An arginine just past a greasy strand gives this site its most distinctive feature: a positive charge beside a surface that otherwise offers mostly leucine, valine, alanine and glycine. It belongs to a peptidase inhibitor family I36 protein from Actinomadura, the target here. The binder is a 75-residue miniprotein with three strands and two helices.

Target sequence: MKAAVLTVAMAASAAVLGTGPAASAAQACPANSICGWSGTHFTGMMRSFPAGAGCVNSPLALRSVANTFPGGVGVQATAHVYAGSGCGGRLLAVVRPGDRVPVLSAPGTSVLLTV

Starting design: GIPLEVVRNGDNYFFILEDEDEGLAASVKVNRKEPRTREAIVRRALEEFRKELEERGKIEKLDEVREMLERFLRQ

Co-folded model of the target and the binder:
Amino acid sequence: MKAAVLTVAMAASAAVLGTGPAASAAQACPANSICGWSGTHFTGMMRSFPAGAGCVNSPLALRSVANTFPGGVGVQATAHVYAGSGCGGRLLAVVRPGDRVPVLSAPGTSVLLTV
Amino acid sequence: GIPLEVVRNGDNYFFILEDEDEGLAASVKVNRKEPRTREAIVRRALEEFRKELEERGKIEKLDEVREMLERFLRQ
């Protein structure tokens, strides 16, 4: 019988497409944070990185990164994402306050965190 | 101009070049554990940037990078 359950689509809290607030690109990333994801477009496992921590090896192979610090004057908490460990190899992205990188060109292995 | 960021972290200087208009991001790590003058550090950084720029077909940017690194010498 074709009597389908129409109400199953109510799990559409993620259905807010194209209207996302600033936080939608970094839904799991808190304000004033630098976050990296194992998937592109801010998906998969997520880790935050302490601002100003210097060079940190990522526990994840990063495919996207977001910086939810506000832009403007003041301390510029910044992440530099590298393909190699120990902030070696190719620089993949410079992620400044307000920047979001939905696709890294290669997996990010380490991050240089400056203020 | 091409902004150059200089970061000291642990035993290394990181020279970080980002040119959004050219879609270029490059970084050079120079170990400072060995006895190094600021001039020797800049010379090493410039050589490493030359290699990076050659690989990317951007060798024409080398003069701008040299100028920025020479400003680092002067503080």

The arginine is the target's Arg96, and the binder's Glu18 (strand 2) forms a salt bridge with it while packing against Val94. Beside it, Ala25 (strand 3) rests on the target's Leu91, and Ser27 touches Leu91 and hydrogen-bonds to Tyr82. Lys29 reaches the backbone of Gly86 through its side chain. Phe14 and Ile16 (strand 2) cover Cys87 with Leu112, and His80, respectively. On strand 1, Glu5 hydrogen-bonds to His80, Val7 packs against Leu112 and Thr114, and Asn9 bonds to the backbone of Cys55. Arg56, on helix 1, sits near the target's Arg90, a like charge.

Nobody has measured binding here; the structures and the effects alike are computed by a prediction model. Each mutant is compared with the baseline, the best design so far.

## Mutant 1: positions 25 and 56

The changes are threonine in place of Ala25, which touches the target's Leu91 from strand 3, and glutamate in place of Arg56, which sits on helix 1 near the like-charged Arg90. The mutant is inferior by the score, so the baseline stays. Thr25 still meets Leu91, while Glu56 makes hardly any contact with Arg90. A likely reason is that the opposite charge goes unused while threonine adds polarity beside a leucine.

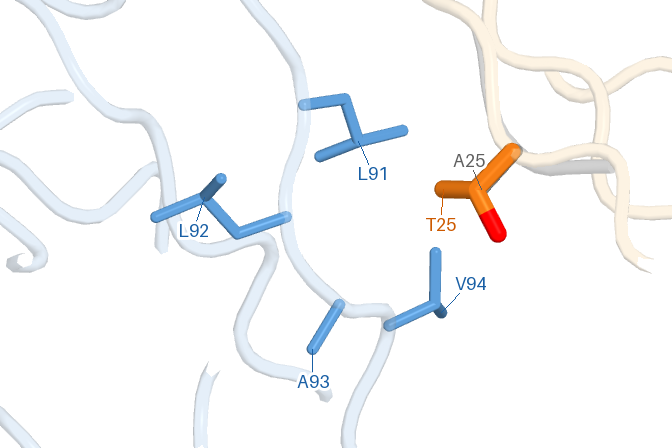
Threonine (orange) in place of the binder's Ala25 (gray), near the target's Leu91, Leu92, Ala93 and Val94 (blue). The close-ups each come from a single predicted structure, whose polar contacts are dashed; the text goes by what most predictions agree on, which may be fewer bonds.

## Mutant 2: positions 25 and 72

Here leucine goes in place of Ala25, again at the contact with the target's Leu91, and tryptophan in place of Phe72, a helix 2 residue with no steady contact to the target. This mutant is predicted to bind more tightly and becomes the new baseline. Leu25 now covers Leu91, Leu92 and Ala93; Trp72 still touches nothing on the target. The larger greasy side chain probably suits this greasy strand, though the share owed to Trp72 is unknown.

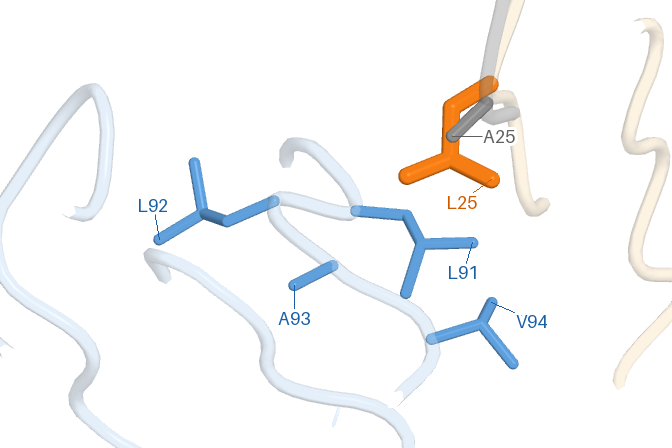
Leucine in place of the binder's Ala25, with the target's Leu91, Leu92, Ala93 and Val94.

## Mutant 3: positions 9, 18, 29 and 55

Four changes come together: threonine in place of Asn9, which packs on the target's Gly54 and Leu112 and bonds to the Cys55 backbone; isoleucine in place of Glu18, the partner of Arg96; serine in place of Lys29, which bonds to the Gly86 backbone; and tyrosine in place of Glu55, a helix 1 residue without steady contact. Computed binding goes down sharply, and the baseline is kept. The model finds no dependable placement on the target, so there are no new contacts to read. Isoleucine has no charge to offer Arg96, which may contribute.

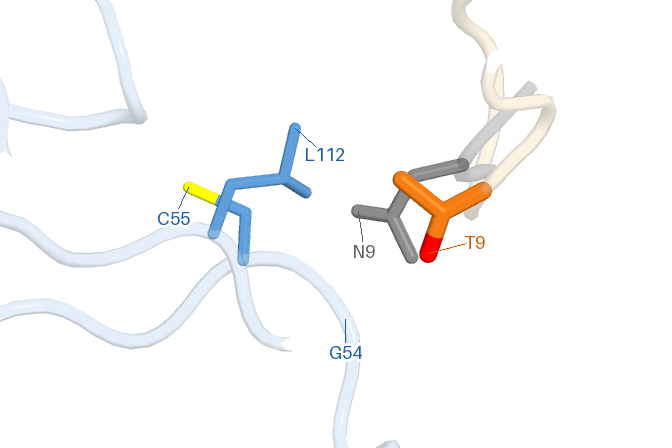
Threonine in place of the binder's Asn9, with the target's Gly54, Cys55 and Leu112.

## Mutant 4: positions 18, 25, 29 and 56

Leucine replaces Glu18 (salt bridge to the target's Arg96), phenylalanine replaces Leu25 (on Leu91, Leu92 and Ala93), methionine replaces Lys29 (bonded to the Gly86 backbone), and isoleucine replaces Arg56 (near Arg90). The calculation strongly disfavors the set, and the baseline holds. The predicted docking is too uncertain to interpret. Two polar contacts are probably lost at once, since leucine carries no charge and methionine lacks lysine's charged amine.

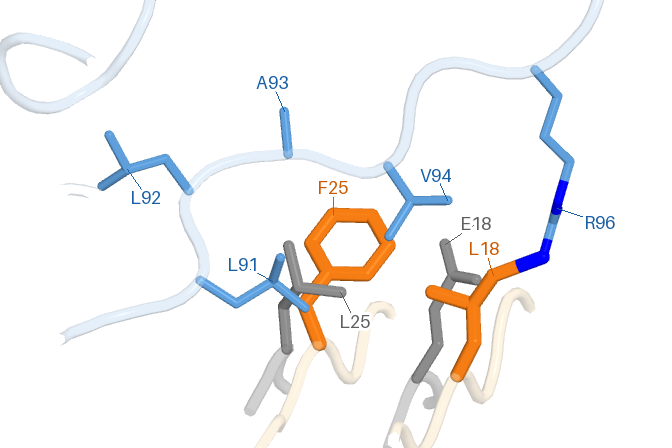
Phenylalanine in place of Leu25 and leucine in place of Glu18 on the binder, with the target's Leu91, Leu92, Ala93, Val94 and Arg96.

## Mutant 5: positions 14 and 29

The changes are leucine in place of Phe14, which packs on the target's Cys87 and Leu112 from strand 2, and arginine in place of Lys29, which bonds to the Gly86 backbone from strand 3. Far worse is how this mutant ranks, and the baseline is unchanged. No trustworthy pose emerges. Arginine keeps the positive charge, so the loss of the aromatic ring at 14 is one possible cause, but the pair can't be separated.

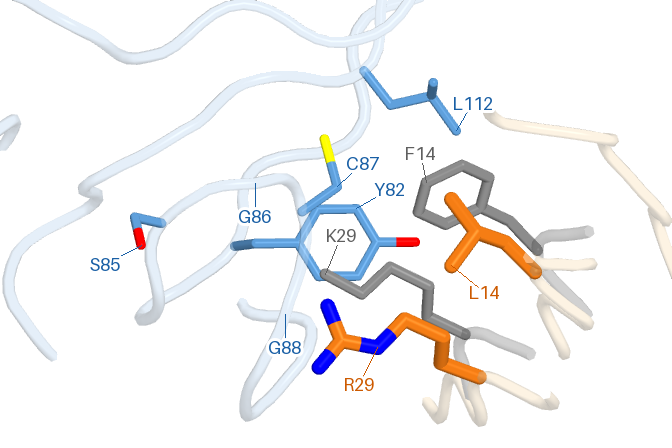
Leucine in place of Phe14 and arginine in place of Lys29 on the binder, with the target's Tyr82, Ser85, Gly86, Cys87, Gly88 and Leu112.

## Mutant 6: positions 16 and 29

Threonine goes in place of Ile16, which lies against the target's His80 from strand 2, and glutamate in place of Lys29, the residue bonded to the Gly86 backbone. The mutant is greatly inferior by the score; the baseline remains. Its position on the target can't be predicted with confidence. Reversing the charge at 29 may well cost the lysine's bond, and threonine is also less greasy than isoleucine.

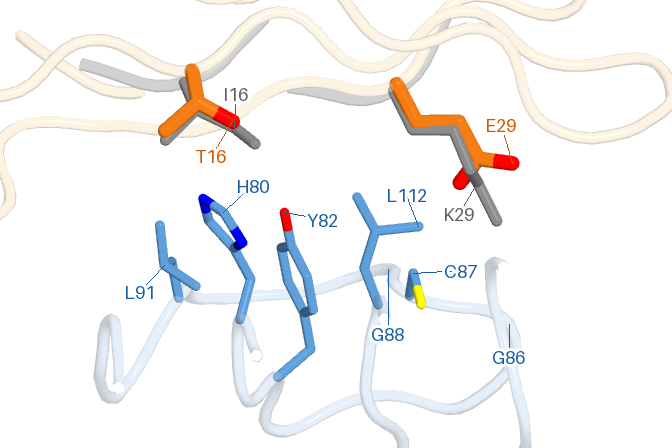
Threonine in place of Ile16 and glutamate in place of Lys29 on the binder, with the target's His80, Tyr82, Gly86, Cys87, Gly88, Leu91 and Leu112.

## Mutant 7: positions 9 and 25

Aspartate takes the place of Asn9, which packs on the target's Gly54 and Leu112 and bonds to the Cys55 backbone, and lysine the place of Leu25, which covers Leu91, Leu92 and Ala93. Computed binding is essentially level, and the baseline is not replaced. Asp9 repeats all of asparagine's contacts; Lys25 keeps Leu91 and Ala93 but leaves Leu92. Lysine's long carbon chain probably preserves much of the greasy contact despite its charged end.

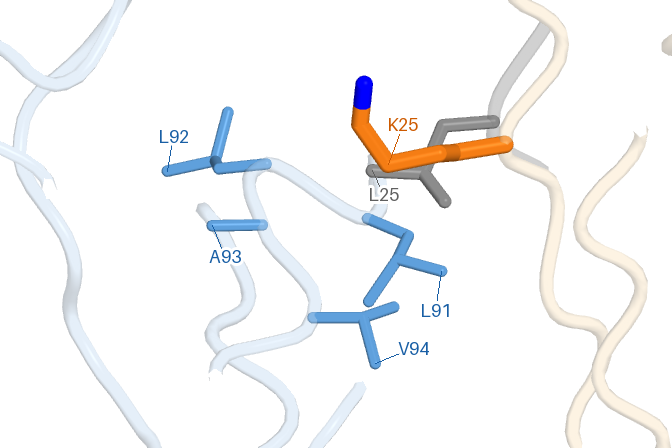
Lysine in place of the binder's Leu25, with the target's Leu91, Leu92, Ala93 and Val94.

## Mutant 8: positions 5 and 16

Both old residues meet the target's His80: Glu5 (strand 1) by a hydrogen bond and Ile16 (strand 2) by packing. Arginine replaces the first and tyrosine the second. The calculation disfavors this mutant by a wide margin, leaving the baseline in place. The model can't commit to a bound arrangement. Tyrosine is much bulkier than isoleucine and may not fit, though the charge reversal at 5 could matter as much.

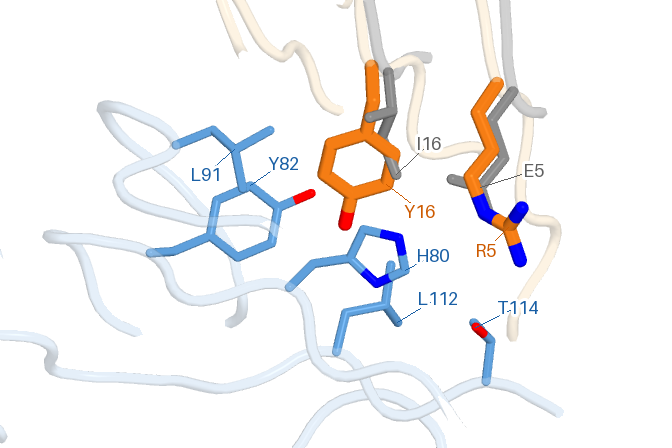
Tyrosine in place of Ile16 and arginine in place of Glu5, laid onto the earlier design's pose, with the target's His80, Tyr82, Leu91, Leu112 and Thr114.

## Mutant 9: positions 5, 29, 55 and 56

Phenylalanine replaces Glu5 (bonded to the target's His80), tryptophan replaces Lys29 (bonded to the Gly86 backbone), glutamine replaces Glu55 (no steady contact), and lysine replaces Arg56 (near Arg90). The mutant is predicted to bind much more weakly, so the baseline stands. Its interface is unresolved. Phenylalanine can't make glutamate's hydrogen bond, a plausible part of the loss; the other changes are not ruled out.

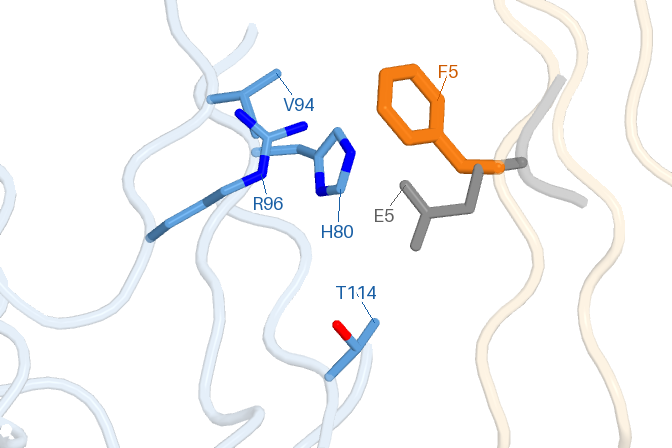
Phenylalanine in place of the binder's Glu5, with the target's His80, Val94, Arg96 and Thr114.

## Mutant 10: positions 14 and 16

On strand 2, glycine goes in place of Phe14, which packs on the target's Cys87 and Leu112, and leucine in place of Ile16, which packs on His80. By the score this mutant is far inferior, and the baseline carries on. The prediction gives no reliable contacts. Glycine has no side chain to cover Leu112, which probably hurts, while leucine is a milder swap whose effect stays unknown.

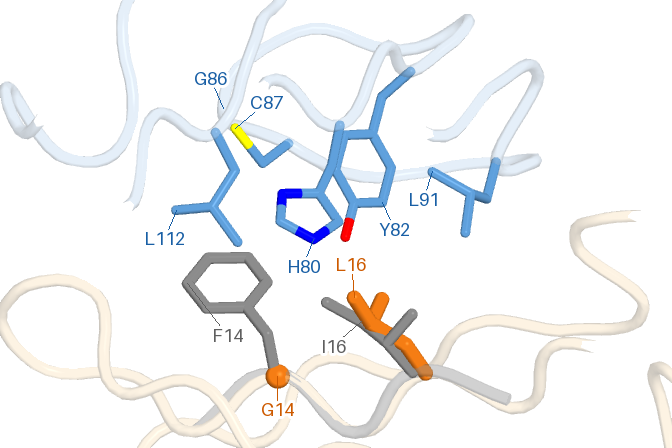
Leucine in place of Ile16 and glycine in place of Phe14, laid onto the earlier design's pose, with the target's His80, Tyr82, Gly86, Cys87, Leu91 and Leu112.

## Mutant 11: positions 16 and 29

Glutamine replaces Ile16, the packing partner of the target's His80, and leucine replaces Lys29, which holds the Gly86 backbone. Computed binding goes down by a large amount; the baseline is retained. Again the binder has no well-defined seat. Leucine can't form lysine's hydrogen bond, and that may be part of the problem, alongside the added polarity at 16.

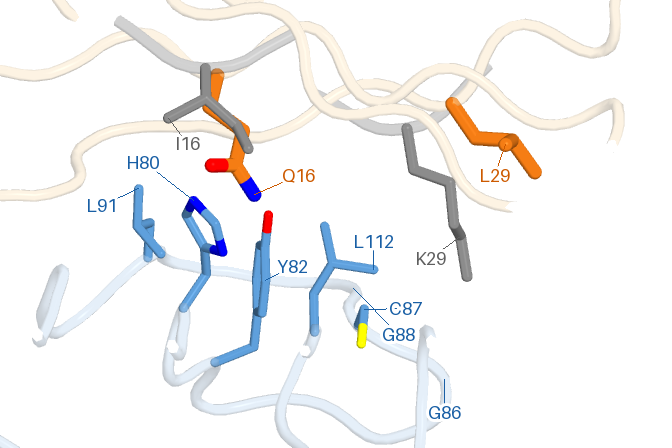
Leucine in place of Lys29 and glutamine in place of Ile16, laid onto the earlier design's pose, with the target's His80, Tyr82, Gly86, Cys87, Gly88, Leu91 and Leu112.

## Mutant 12: positions 9 and 35

Serine goes in place of Asn9, which packs on the target's Gly54 and Leu112 and bonds to the Cys55 backbone, and tyrosine in place of Pro35, a loop residue without steady contact. This mutant ranks better and becomes the new baseline. Ser9 keeps the bond to Cys55 but gives up the packing; Tyr35 still meets nothing. The small hydroxyl side chain seems sufficient here, but the contacts don't account for the gain, and Tyr35 may share in it.

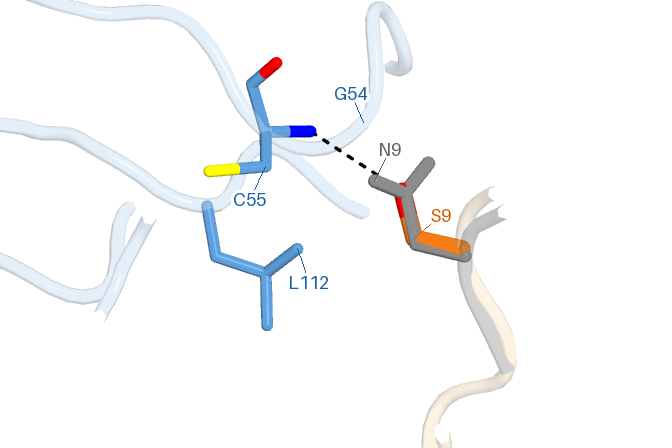
Serine in place of the binder's Asn9, with the target's Gly54, Cys55 and Leu112.

## Mutant 13: positions 14 and 54

Histidine replaces Phe14, which packs on the target's Cys87 and Leu112, and arginine replaces Glu54, a helix 1 residue with no steady contact. The score hardly distinguishes this mutant from the baseline, which stays. His14 touches the same two residues, and Arg54 remains without a partner. Another aromatic ring probably does much the same job as phenylalanine's.

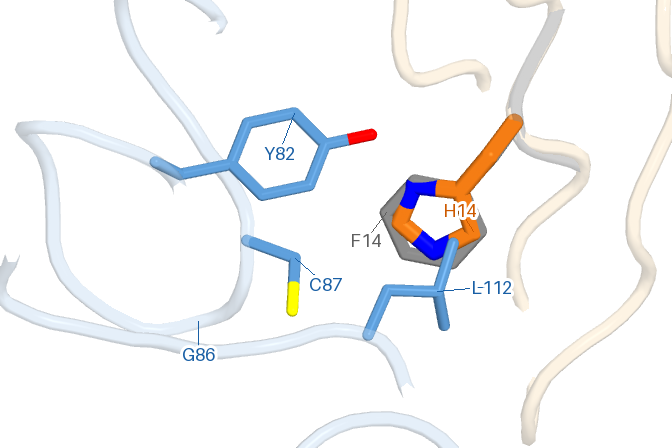
Histidine in place of the binder's Phe14, with the target's Tyr82, Gly86, Cys87 and Leu112.

## Mutant 14: positions 14 and 29

Tyrosine goes in place of Phe14, on the target's Cys87 and Leu112, and phenylalanine in place of Lys29, bonded to the Gly86 backbone. The calculation disfavors the mutant, and the baseline is kept. Tyr14 holds both packing contacts and adds a bond to the Gly86 backbone, while Phe29 packs on Gly88. Phenylalanine can't replace lysine's hydrogen bond, and the tyrosine's new one apparently doesn't compensate.

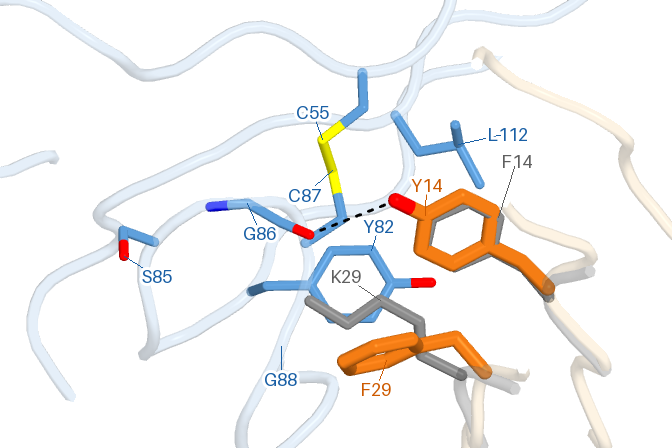
Tyrosine in place of Phe14 and phenylalanine in place of Lys29 on the binder, with the target's Cys55, Tyr82, Ser85, Gly86, Cys87, Gly88 and Leu112.

## Mutant 15: positions 5, 25, 68 and 70

Arginine replaces Glu5 (bonded to the target's His80), and glutamate replaces Leu25 (on Leu91, Leu92 and Ala93). On helix 2, away from the target, glutamine replaces Met68 and arginine replaces Glu70. The mutant ranks far worse, and the baseline persists. Arg5 now bonds to Thr114, Glu25 touches only Val94, Glu18 gains a bond to His80, and Glu20 a salt bridge with Arg96. These polar gains don't rescue it, perhaps because glutamate abandons the greasy Leu91 contact.

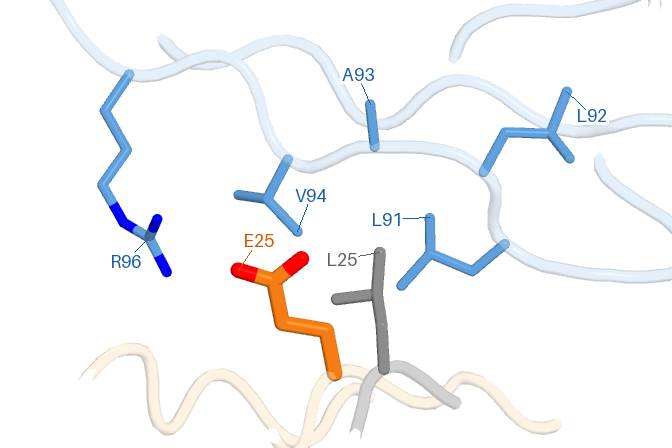
Glutamate in place of the binder's Leu25, with the target's Leu91, Leu92, Ala93, Val94 and Arg96.

## Mutant 16: positions 3, 4, 14 and 20

Threonine replaces Pro3 and methionine replaces Leu4, both on strand 1; histidine replaces Phe14, on the target's Cys87 and Leu112; and proline replaces Glu20, in a loop. Only Phe14 has steady contact. The mutant is superior by the score and becomes the new baseline. His14 keeps Leu112 but loses Cys87, the other three still touch nothing, and Glu5 loses its bond to His80. The contacts don't explain the gain, nor which change brings it.

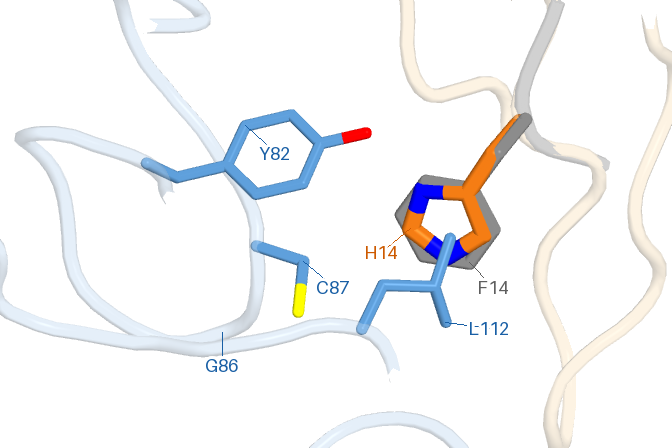
Histidine in place of the binder's Phe14, with the target's Tyr82, Gly86, Cys87 and Leu112.

## Mutant 17: positions 25 and 26

Tyrosine goes in place of Leu25, which now covers the target's Leu91 and Ala93, and methionine in place of its strand 3 neighbor Ala26, which only grazes Leu91. This mutant is predicted to bind more weakly, so the baseline remains. Tyr25 keeps Leu91 alone, Met26 adds little, and Glu5 regains its bond to His80. Tyrosine's bulkier, more polar side chain probably suits this strand less well than leucine.

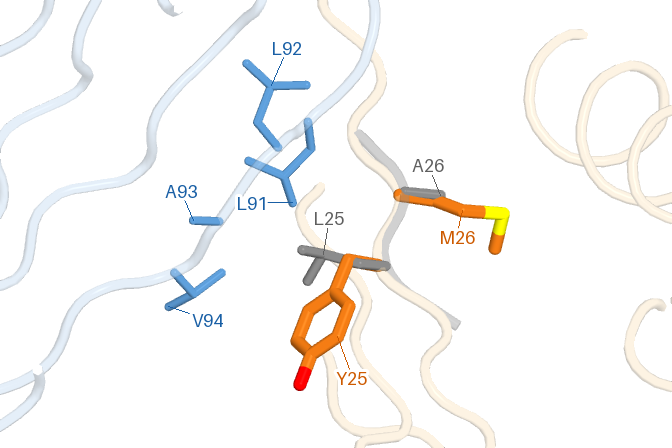
Tyrosine in place of Leu25 and methionine in place of Ala26 on the binder, with the target's Leu91, Leu92, Ala93 and Val94.

## Mutant 18: positions 7, 9, 18 and 29

Threonine replaces Val7 (on the target's Leu112 and Thr114), asparagine replaces Ser9 (bonded to the Cys55 backbone), serine replaces Glu18 (paired with Arg96), and glutamate replaces Lys29 (bonded to the Gly86 backbone). Computed binding drops heavily, and the baseline is unchanged. The complex can't be placed with any certainty. Serine has no charge to pair with Arg96, a probable contributor among four changes.

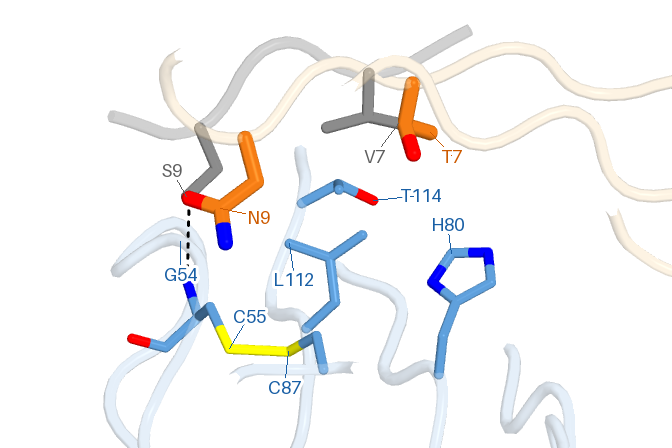
Asparagine in place of Ser9 and threonine in place of Val7 on the binder, with the target's Gly54, Cys55, His80, Cys87, Leu112 and Thr114.

## Mutant 19: positions 9 and 29

Tryptophan takes the place of Ser9, which bonds to the target's Cys55 backbone, and tyrosine that of Lys29, which bonds to the Gly86 backbone. The calculation disfavors the pair heavily, and the baseline stays. No firm binding mode is predicted. Tryptophan is far larger than serine and may crowd this spot, but the loss of Lys29 is an equally open explanation.

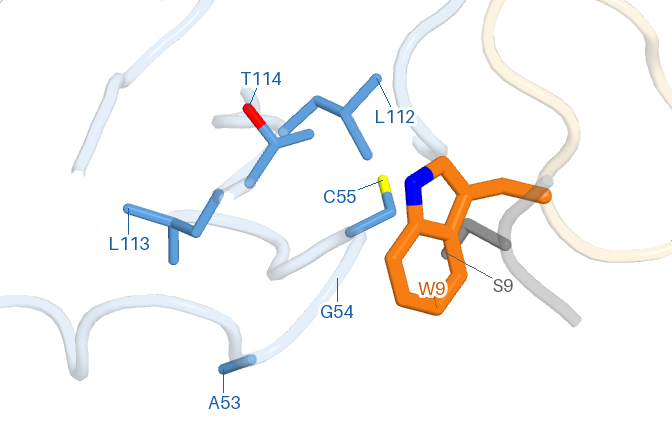
Tryptophan in place of the binder's Ser9, with the target's Ala53, Gly54, Cys55, Leu112, Leu113 and Thr114.

## The final design

The overall best is the baseline set by mutant 16, which ranks far better than the starting design.

Final design: GITMEVVRSGDNYHFILEDPDEGLLASVKVNRKEYRTREAIVRRALEEFRKELEERGKIEKLDEVREMLERWLRQ

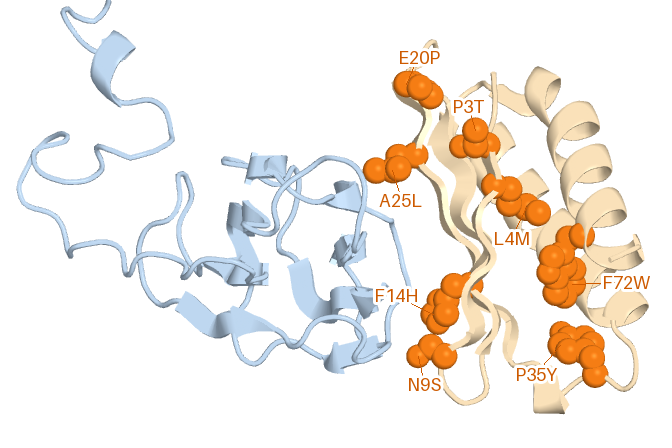
The whole final complex, target pale blue and binder pale orange, with the side chains that differ from the start as orange spheres.

## What this target wants from a binder

The predictions favor a greasy side chain at position 25, against the target's Leu91 and Ala93. Leucine is the best supported; lysine, whose chain keeps those contacts, is tolerated, while threonine, tyrosine, phenylalanine and glutamate all appear in mutants that rank worse.

They also favor keeping Glu18 for Arg96 and Lys29 for the Gly86 backbone. Every mutant that changes either one ranks worse, even with arginine at 29, but always alongside other changes, so neither residue is proven essential. The same caution covers Ile16 at His80, where threonine, tyrosine, leucine and glutamine all come in failing combinations, and Val7, changed only once.

Position 14 accepts an aromatic ring over Leu112: phenylalanine and histidine both serve, while leucine and glycine appear only in much weaker mutants. Position 9 wants a small polar side chain that can bond to the Cys55 backbone. Serine, asparagine and aspartate all make that bond, and tryptophan looks risky. Glu5's bond to His80 seems dispensable, since the best design lacks it, yet arginine or phenylalanine there accompanies large losses.

Avoid, then, trading away the charged contacts at the edges or putting glutamate against the greasy strand. Opposing Arg90 with glutamate at position 56 brings no visible benefit. Some gains come with changes that never touch the target, and the contacts leave those unexplained.